The starting design is a 220-residue antibody Fv, modelled against a bacterial molybdopterin synthase sulfur carrier subunit with both variable domains in contact.

Starting design: VH: DVQLQESGPSLVKPSQTLSLTCSVTGDSVSKKRWSWIRKFPGNRLEYMGFVDQVGKQLYNPSLKSRISITRDTSKNQYYLDLNSVTTEDTATYYCANESFVYWGQGTLVTVSA VL: DIVLTQSPATLSVTPGNSVSLSCRASQSVYGFYHWYQQKSHESPRLLIKYADELVSGIPSRFSGSGSGTDFTLSINSVETEDFGMYFCQQVGSNGVTFGGGTKLEIK

Target: MVKVKIPHFLRSKGEQEIELEATDIRELIEKLEERIHGVKSIIYDEKGDLNPFINIFVNDEDIRFLEGLDTKLKDGDKILIMPAIAGGDEN

This is the structural model for those sequences.
Amino acid sequence: MVKVKIPHFLRSKGEQEIELEATDIRELIEKLEERIHGVKSIIYDEKGDLNPFINIFVNDEDIRFLEGLDTKLKDGDKILIMPAIAGGDEN
Amino acid sequence: DVQLQESGPSLVKPSQTLSLTCSVTGDSVSKKRWSWIRKFPGNRLEYMGFVDQVGKQLYNPSLKSRISITRDTSKNQYYLDLNSVTTEDTATYYCANESFVYWGQGTLVTVSA
Amino acid sequence: DIVLTQSPATLSVTPGNSVSLSCRASQSVYGFYHWYQQKSHESPRLLIKYADELVSGIPSRFSGSGSGTDFTLSINSVETEDFGMYFCQQVGSNGVTFGGGTKLEIK
């Protein structure tokens, strides 16, 4: 189980944090889409790559410093998804 | 608190390269995205691009062949180079942090013969 | 290619009255919409993020609303310090775009 902090721009259901089972970031995003419709269209660009204006962190580490979308996840991992520029401070 | 300060020439001749520095205090250039924005006479704002946490860039397509944004993490600075300027590049240039909460004061660069 | 059209270009108001500033996007895309204030000889100041979220430290007389292609900045009971330029901004996978601005001036 990993814990995903949902930024306000993805809160169509009003959930701020959810728990999911996922083994990597790609699977995490698939499961997020099942809970929050439209999340993939924000996180991915038209080519299916990570939107350059979105940051994803695993335990406070930007996945760009890890294995990107293929970054492996473990039980207890904390995931943060947030805009990469503009929009003020997180939270 | 984060502070940003632009520096560089206020006058550049046509066909030359406009080069500006943004000095950052209160945060690390190496850990975040850093942007350049300009404001033309007549109050139009244009996003120019960023350099990211791994040193990669994203540029406005209208500037792509002329723009370079780089950084020096040891000096905690990042830079704008705009090649082959014309009078249409006369603008106030701003640096800004990734949240766009903190901006430099802006520096007016005039392109004139 | 997103174009943000702000209207009116100039809005004259007597302090104490309320106003609304419009920003319309040329197409509806997923993205982030923000509002900035810029006074003479100052850098832009972020007021509203994500169309409707007030930035910490910004007076509560400012508010934002809208979705899709139509966005509004409202100022309840305008104060003399509020006069200046207002810009909307879109950020998305297709890039970053600013609106042309609305000048708020004293009537």

Numbering is sequential along each chain; binder residues carry VH or VL, and unprefixed residues belong to the target. VH Arg33 and CDR-H2 face target Pro52, Phe53, Asn55, Asp62 and Phe65, while CDR-H3 forms backbone hydrogen bonds with Ala86 and Gly87 in the target's tail. The aromatic side chains of VL Tyr30, VL Phe32 and VL Tyr50 cover a patch that includes target Phe9, Ile42 and Pro83. All structures and outcomes here are computed, by predicting each complex and assessing its interface, and none is measured. Each step modifies the incumbent, the best design so far.

## Step 1: VH 50 and 99

The predicted binding outcome for VH p.Phe50Trp/p.Ser99Asn, compared with the starting design, is a loss. The tryptophan keeps target Phe53 and Ile85 and adds Pro52. The asparagine, however, forms its backbone hydrogen bond with Ala86 instead of Gly87 and gives up Gly88. Altered pairing with the tail may be the cost, although neither replacement is tested alone. The starting design stays.

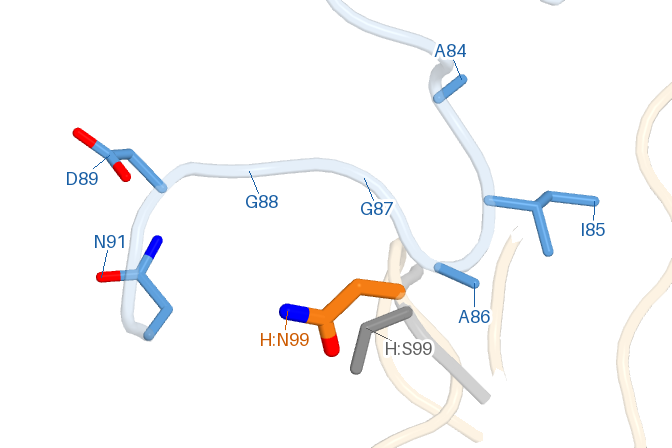
VH p.Ser99Asn beside target Ala84 to Asp89, with the old side chain gray, the new one orange and target residues blue. Only one of the repeated predictions is pictured each time, with dashes for its possible hydrogen bonds; the text counts only contacts that most of the models share.

## Step 2: VL 31

If the binder is given VL p.Gly31Val, it is expected to bind the target better. Glycine makes no lasting contact, whereas valine rests against target Arg11, plausibly along the nonpolar stem of that side chain. VL Lys49 and VL Tyr50 also gain contact with target Ile85, so part of the benefit may be indirect. The valine is carried forward.

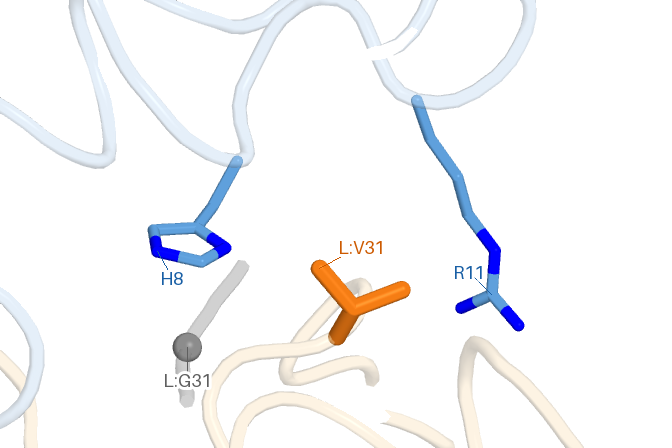
VL p.Gly31Val near target His8 and Arg11, with the old binder superposed on the new pose.

## Step 3: VH 33 and VL 32

Once VH p.Arg33Phe/VL p.Phe32Met is made, the binder is predicted to grip the target more loosely than the incumbent does. The new phenylalanine meets target Phe53 and Ala84 but cannot reproduce arginine's hydrogen bond to the Pro52 backbone. The methionine keeps Phe9 while losing Ile42 and Pro83. Either change could be responsible, and both are dropped.

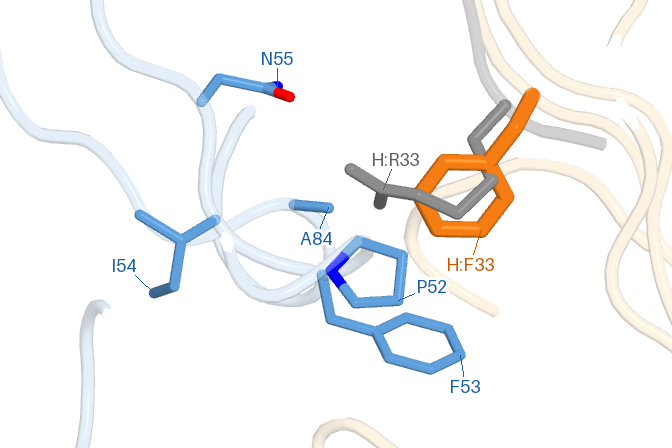
VH p.Arg33Phe beside target Pro52, Phe53, Asn55 and Ala84.

## Step 4: VL 56 and 93

Under VL p.Ser56Glu/p.Ser93Pro, the modelled interface becomes neither clearly stronger nor weaker. The glutamate finds no stable partner, and the proline touches target Asp45 and Asn51 as serine does. A new hydrogen bond from VL Asn94 to target Glu46 may offset nonpolar contacts lost elsewhere. The incumbent stands.

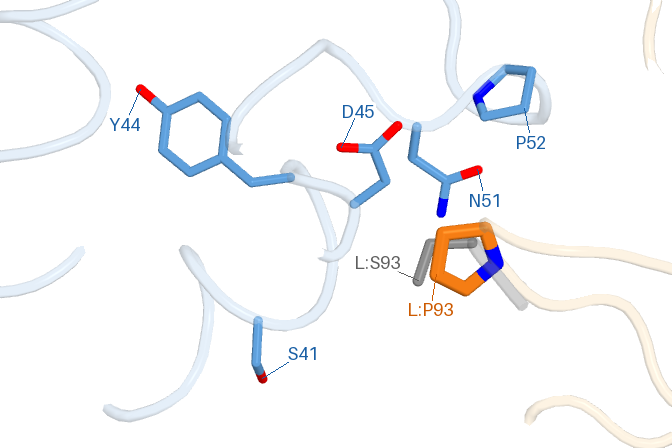
VL p.Ser93Pro beside target Tyr44, Asp45 and Asn51.

## Step 5: VH 33

If VH p.Arg33Asn goes ahead, the incumbent is predicted to remain by far the better binder. Asparagine preserves the hydrogen bond to the target's Pro52 backbone and removes a positive charge near Arg64, but it loses Phe53, and VH Gln53 no longer bonds to target Asn55. This suggests that arginine's long aliphatic stem supplies packing for which a short polar side chain cannot substitute.

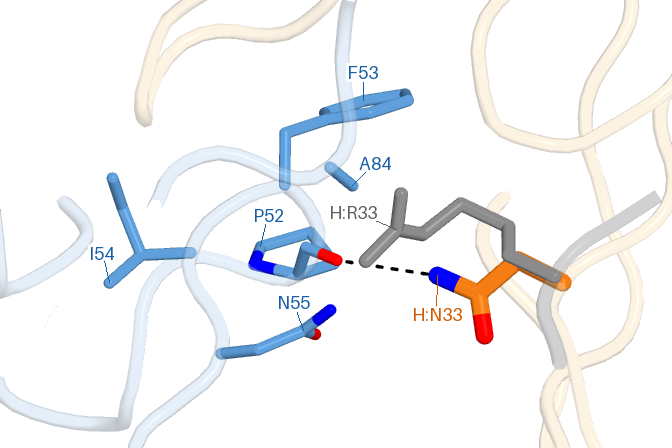
VH p.Arg33Asn beside target Pro52, Phe53 and Asn55.

## Step 6: VL 92

Once VL p.Gly92Leu is introduced, the computed interaction persists essentially unaltered. Glycine only grazes target Asn51 and Phe53, and leucine, for all its bulk, merely brushes Phe53. The added hydrophobic surface apparently finds little to cover, and the glycine is retained.

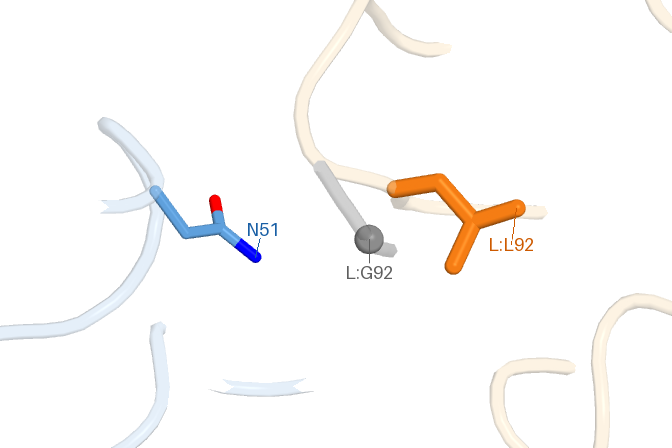
VL p.Gly92Leu near target Asn51.

## Step 7: VH 53 and VL 89

For VH p.Gln53Trp/VL p.Gln89Leu, the predicted binding outcome against the incumbent is a large loss. VH Gln53 hydrogen-bonds to target Asn55 and Asp62; tryptophan forfeits both bonds and lies against Arg64 and Phe65. VL position 89 scarcely reaches target Ile85 in either form. The lost polar contacts are the more visible explanation, but an indirect effect of the leucine cannot be excluded. Neither replacement is kept.

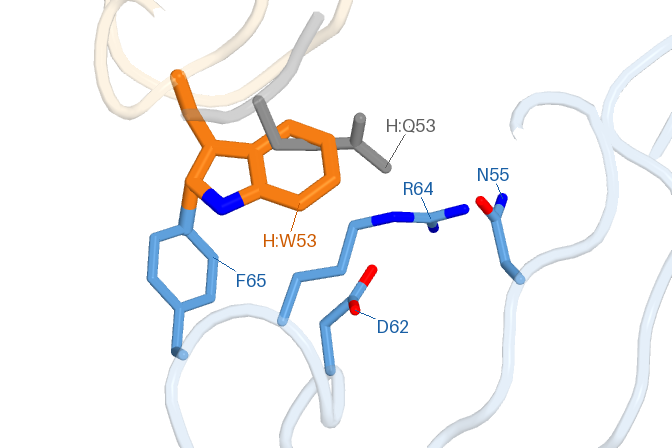
VH p.Gln53Trp among target Asn55, Asp62, Arg64 and Phe65.

## Step 8: VH 33 and 101

Given VH p.Arg33Leu/p.Val101Gly, the binder is expected to bind the target better. Leucine exchanges the hydrogen bond to target Pro52 for nonpolar contact with it, keeps Phe53, and places no charge near Arg64. It may therefore relieve repulsion while preserving the packing that asparagine loses. VH position 101 has no persistent target contact before or after, yet glycine could change how CDR-H3 settles, so the credit belongs to the pair. Both enter the incumbent.

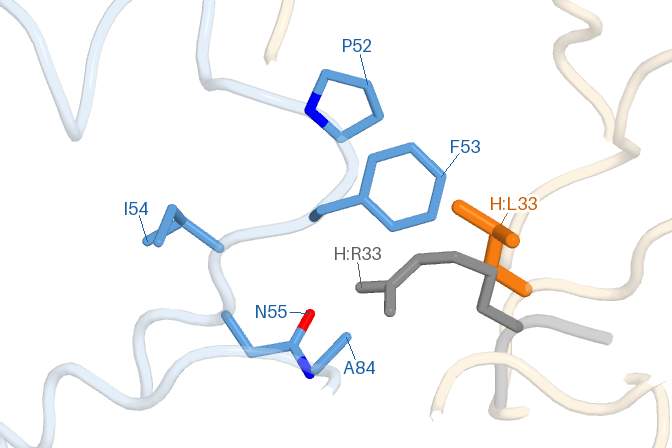
VH p.Arg33Leu beside target Pro52, Phe53 and Ala84.

## Step 9: VH 50 and 100

With VH p.Phe50Asn/p.Phe100Ser made, the binder's predicted grip is far looser than the incumbent's. Both original rings touch target Phe53, with VH Phe50 also covering Pro52 and VH Phe100 covering Ile85. The asparagine hardly reaches Phe53, and the serine holds nothing consistently. Small polar side chains probably leave this hydrophobic patch poorly covered, and the pair is discarded.

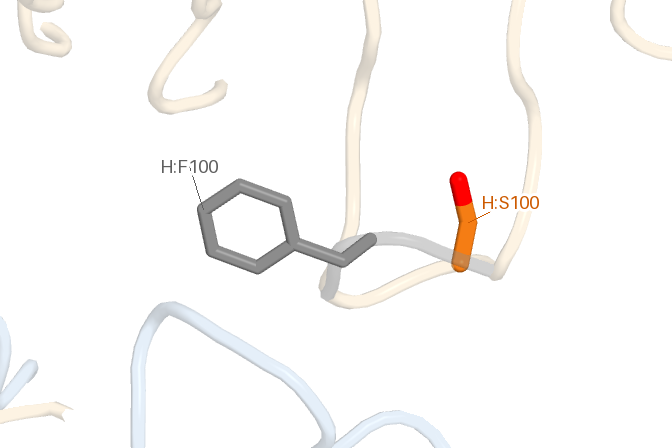
VH p.Phe100Ser, with the old binder superposed on the new pose and no target residue near enough to draw.

## Step 10: VL 32 and 50

Under VL p.Phe32Glu/p.Tyr50Trp, the modelled interface becomes much weaker. Glutamate loses target Ile42 and only skims Phe9, bringing a charge to a nonpolar surface. Tryptophan contacts Phe9 and Pro83 but lacks tyrosine's packing against Ile85 and its hydrogen bond to that residue's backbone. Both changes plausibly contribute, and neither is carried forward.

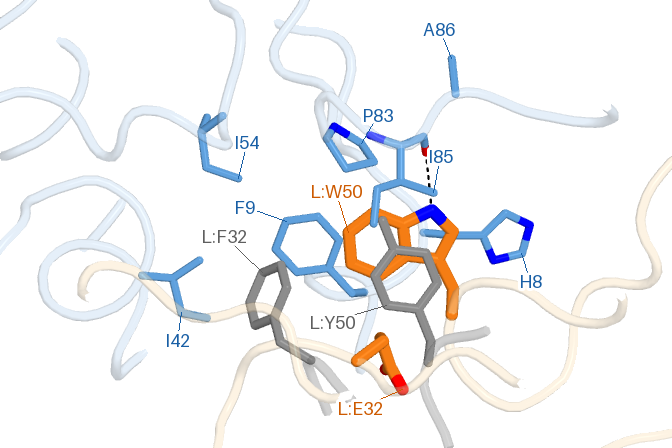
VL p.Phe32Glu/p.Tyr50Trp among target Phe9, Ile42, Pro83 and Ile85.

## Step 11: VH 99

Should VH p.Ser99Leu go ahead, the incumbent is expected to stay much the better binder. Leucine keeps target Ile85 and adds Ala84, and VL Lys49 gains a salt bridge to target Glu90. However, Ile85 loses its contacts with VL His34 and VL Val91, as well as its backbone hydrogen bond with VL Tyr50. A larger side chain here seems to disturb the seating of the tail, a reading that also fits the asparagine of step 1.

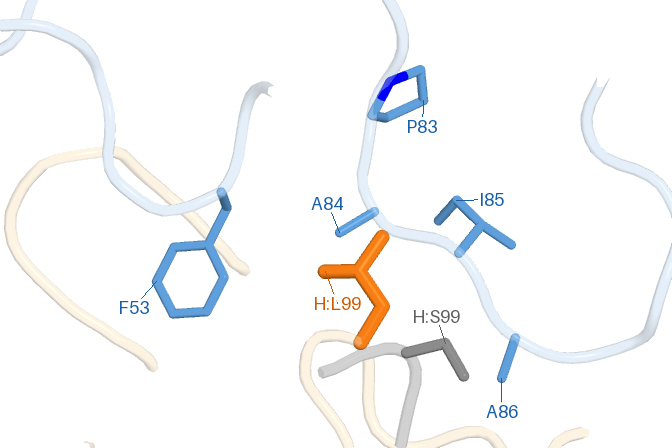
VH p.Ser99Leu beside target Ala84, Ile85 and Ala86.

## Step 12: VL 30 and 53

Once VL p.Tyr30Phe/p.Glu53Ala is introduced, the predicted interaction remains about as strong. Phenylalanine keeps target Ile42 but, lacking a hydroxyl, drops the hydrogen bond to the Phe9 backbone; alanine drops the one to His8. These bonds may yield little net benefit, as is common when water can satisfy the same groups. The incumbent is unchanged.

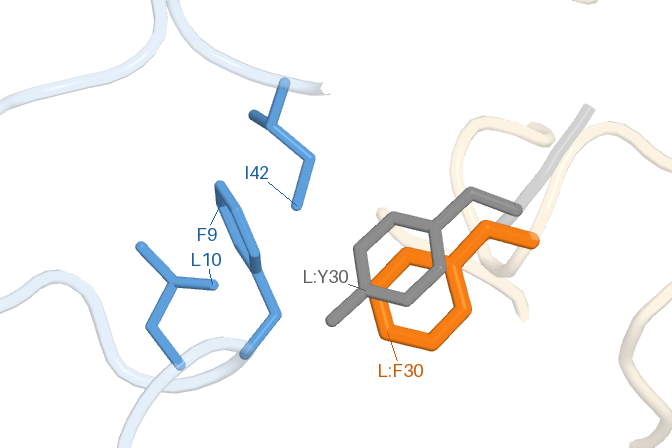
VL p.Tyr30Phe beside target Phe9, Leu10 and Ile42.

## Step 13: VL 32 and 91

The computed binding outcome for VL p.Phe32Leu/p.Val91Thr, relative to the incumbent, is a gain. Leucine releases target Phe9 but holds Ile42, which methionine and glutamate both lose. Threonine, similar in shape to valine, keeps Phe53 and Ile85, and a backbone hydrogen bond now links it to Asn51. VH Ser99 also gains a hydrogen bond to target Glu90. The two contributions cannot be separated, and both replacements are adopted.

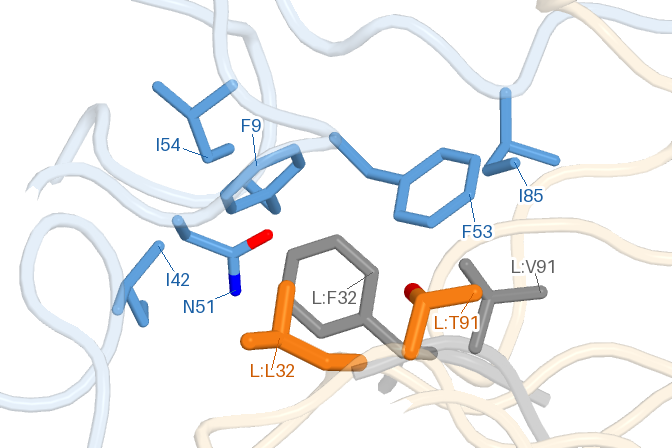
VL p.Phe32Leu/p.Val91Thr among target Phe9, Ile42, Asn51, Phe53 and Ile85.

## Step 14: VH 54

If the binder receives VH p.Val54Ile, it is expected to bind much as before. Both branched side chains lean on target Arg64 and Phe65, so the extra carbon recruits no new partner. The hydrogen bond between VH Ser99 and target Glu90 disappears without evident cost, which argues against it as the main source of the preceding gain. Valine stays.

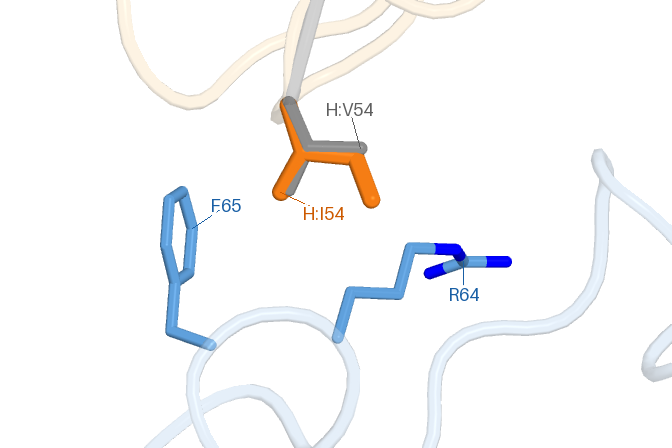
VH p.Val54Ile beside target Arg64 and Phe65.

## Step 15: VL 50 and 93

Under VL p.Tyr50Gly/p.Ser93Arg, the predicted interface becomes far weaker. Glycine abandons everything the tyrosine provides at target Phe9, Pro83 and Ile85. Arginine still touches Glu46 but loses the backbone pairing with it, along with the Asp45 contact. VH Ser99 also loses its backbone bonds to target Ala86 and Gly87, suggesting that the disruption spreads along the tail. The pair is rejected.

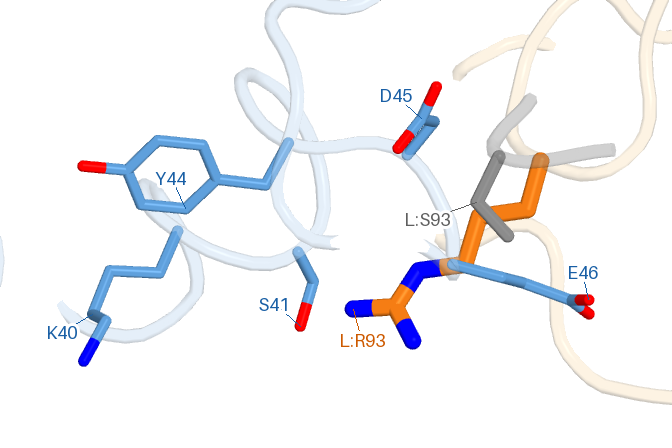
VL p.Ser93Arg near target Tyr44, Asp45 and Glu46.

## Step 16: VH 53 and VL 96

If VH p.Gln53Tyr/VL p.Val96Leu goes ahead, the incumbent is predicted to be the better binder by a wide margin. Tyrosine retains target Arg64 and Phe65 and adds a hydrogen bond to Arg64, while leucine touches Phe53 as valine does. These direct contacts do not explain the result. Neighbouring VH Val54 does lose both its target partners, so crowding by the ring is one possibility. Neither replacement is kept.

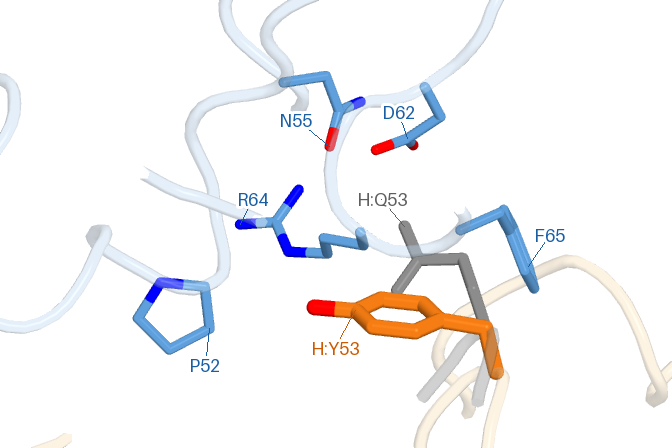
VH p.Gln53Tyr among target Asn55, Asp62, Arg64 and Phe65.

## The resulting design and the target's preferences

The best design overall is that of step 13, which carries VH p.Arg33Leu/p.Val101Gly and VL p.Gly31Val/p.Phe32Leu/p.Val91Thr. It is predicted to bind far better than the starting design, and its interface is modelled with confidence.

Final design: VH: DVQLQESGPSLVKPSQTLSLTCSVTGDSVSKKLWSWIRKFPGNRLEYMGFVDQVGKQLYNPSLKSRISITRDTSKNQYYLDLNSVTTEDTATYYCANESFGYWGQGTLVTVSA VL: DIVLTQSPATLSVTPGNSVSLSCRASQSVYVLYHWYQQKSHESPRLLIKYADELVSGIPSRFSGSGSGTDFTLSINSVETEDFGMYFCQQTGSNGVTFGGGTKLEIK

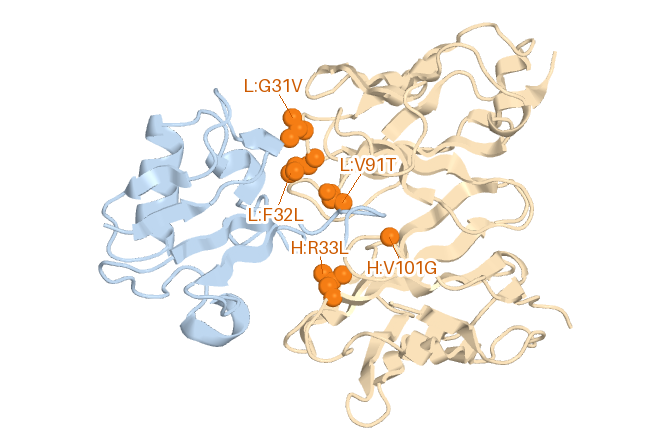
The whole final complex, with the target pale blue, the binder pale orange and side chains that differ from the start as orange spheres.

The predictions favor hydrophobic cover over target Pro52, Phe53 and Ile85, supplied by VH Leu33 and the rings of VH Phe50 and VH Phe100, with compact support from VL Thr91 and VL Val96. On the patch formed by target Phe9, Ile42 and Pro83, they favor aliphatic VL Val31, which ends up against Phe9, and VL Leu32, alongside VL Tyr50, which both packs and bonds to the Ile85 backbone. Small serines at VH 99 and VL 93 appear to suit backbone pairing with the target's tail and Glu46, respectively. Many of these preferences rest on paired replacements; only the benefit of VL Val31 is isolated.

The predictions disfavor a short polar side chain at VH 33 and bulk at VH 99. With less certain attribution, they also disfavor large aromatics at VH 53, negative charge at VL 32, and removal of the rings at VH 50, VH 100 and VL 50. On the whole, they reward nonpolar side chains of fitting size more consistently than additional hydrogen bonds or salt bridges.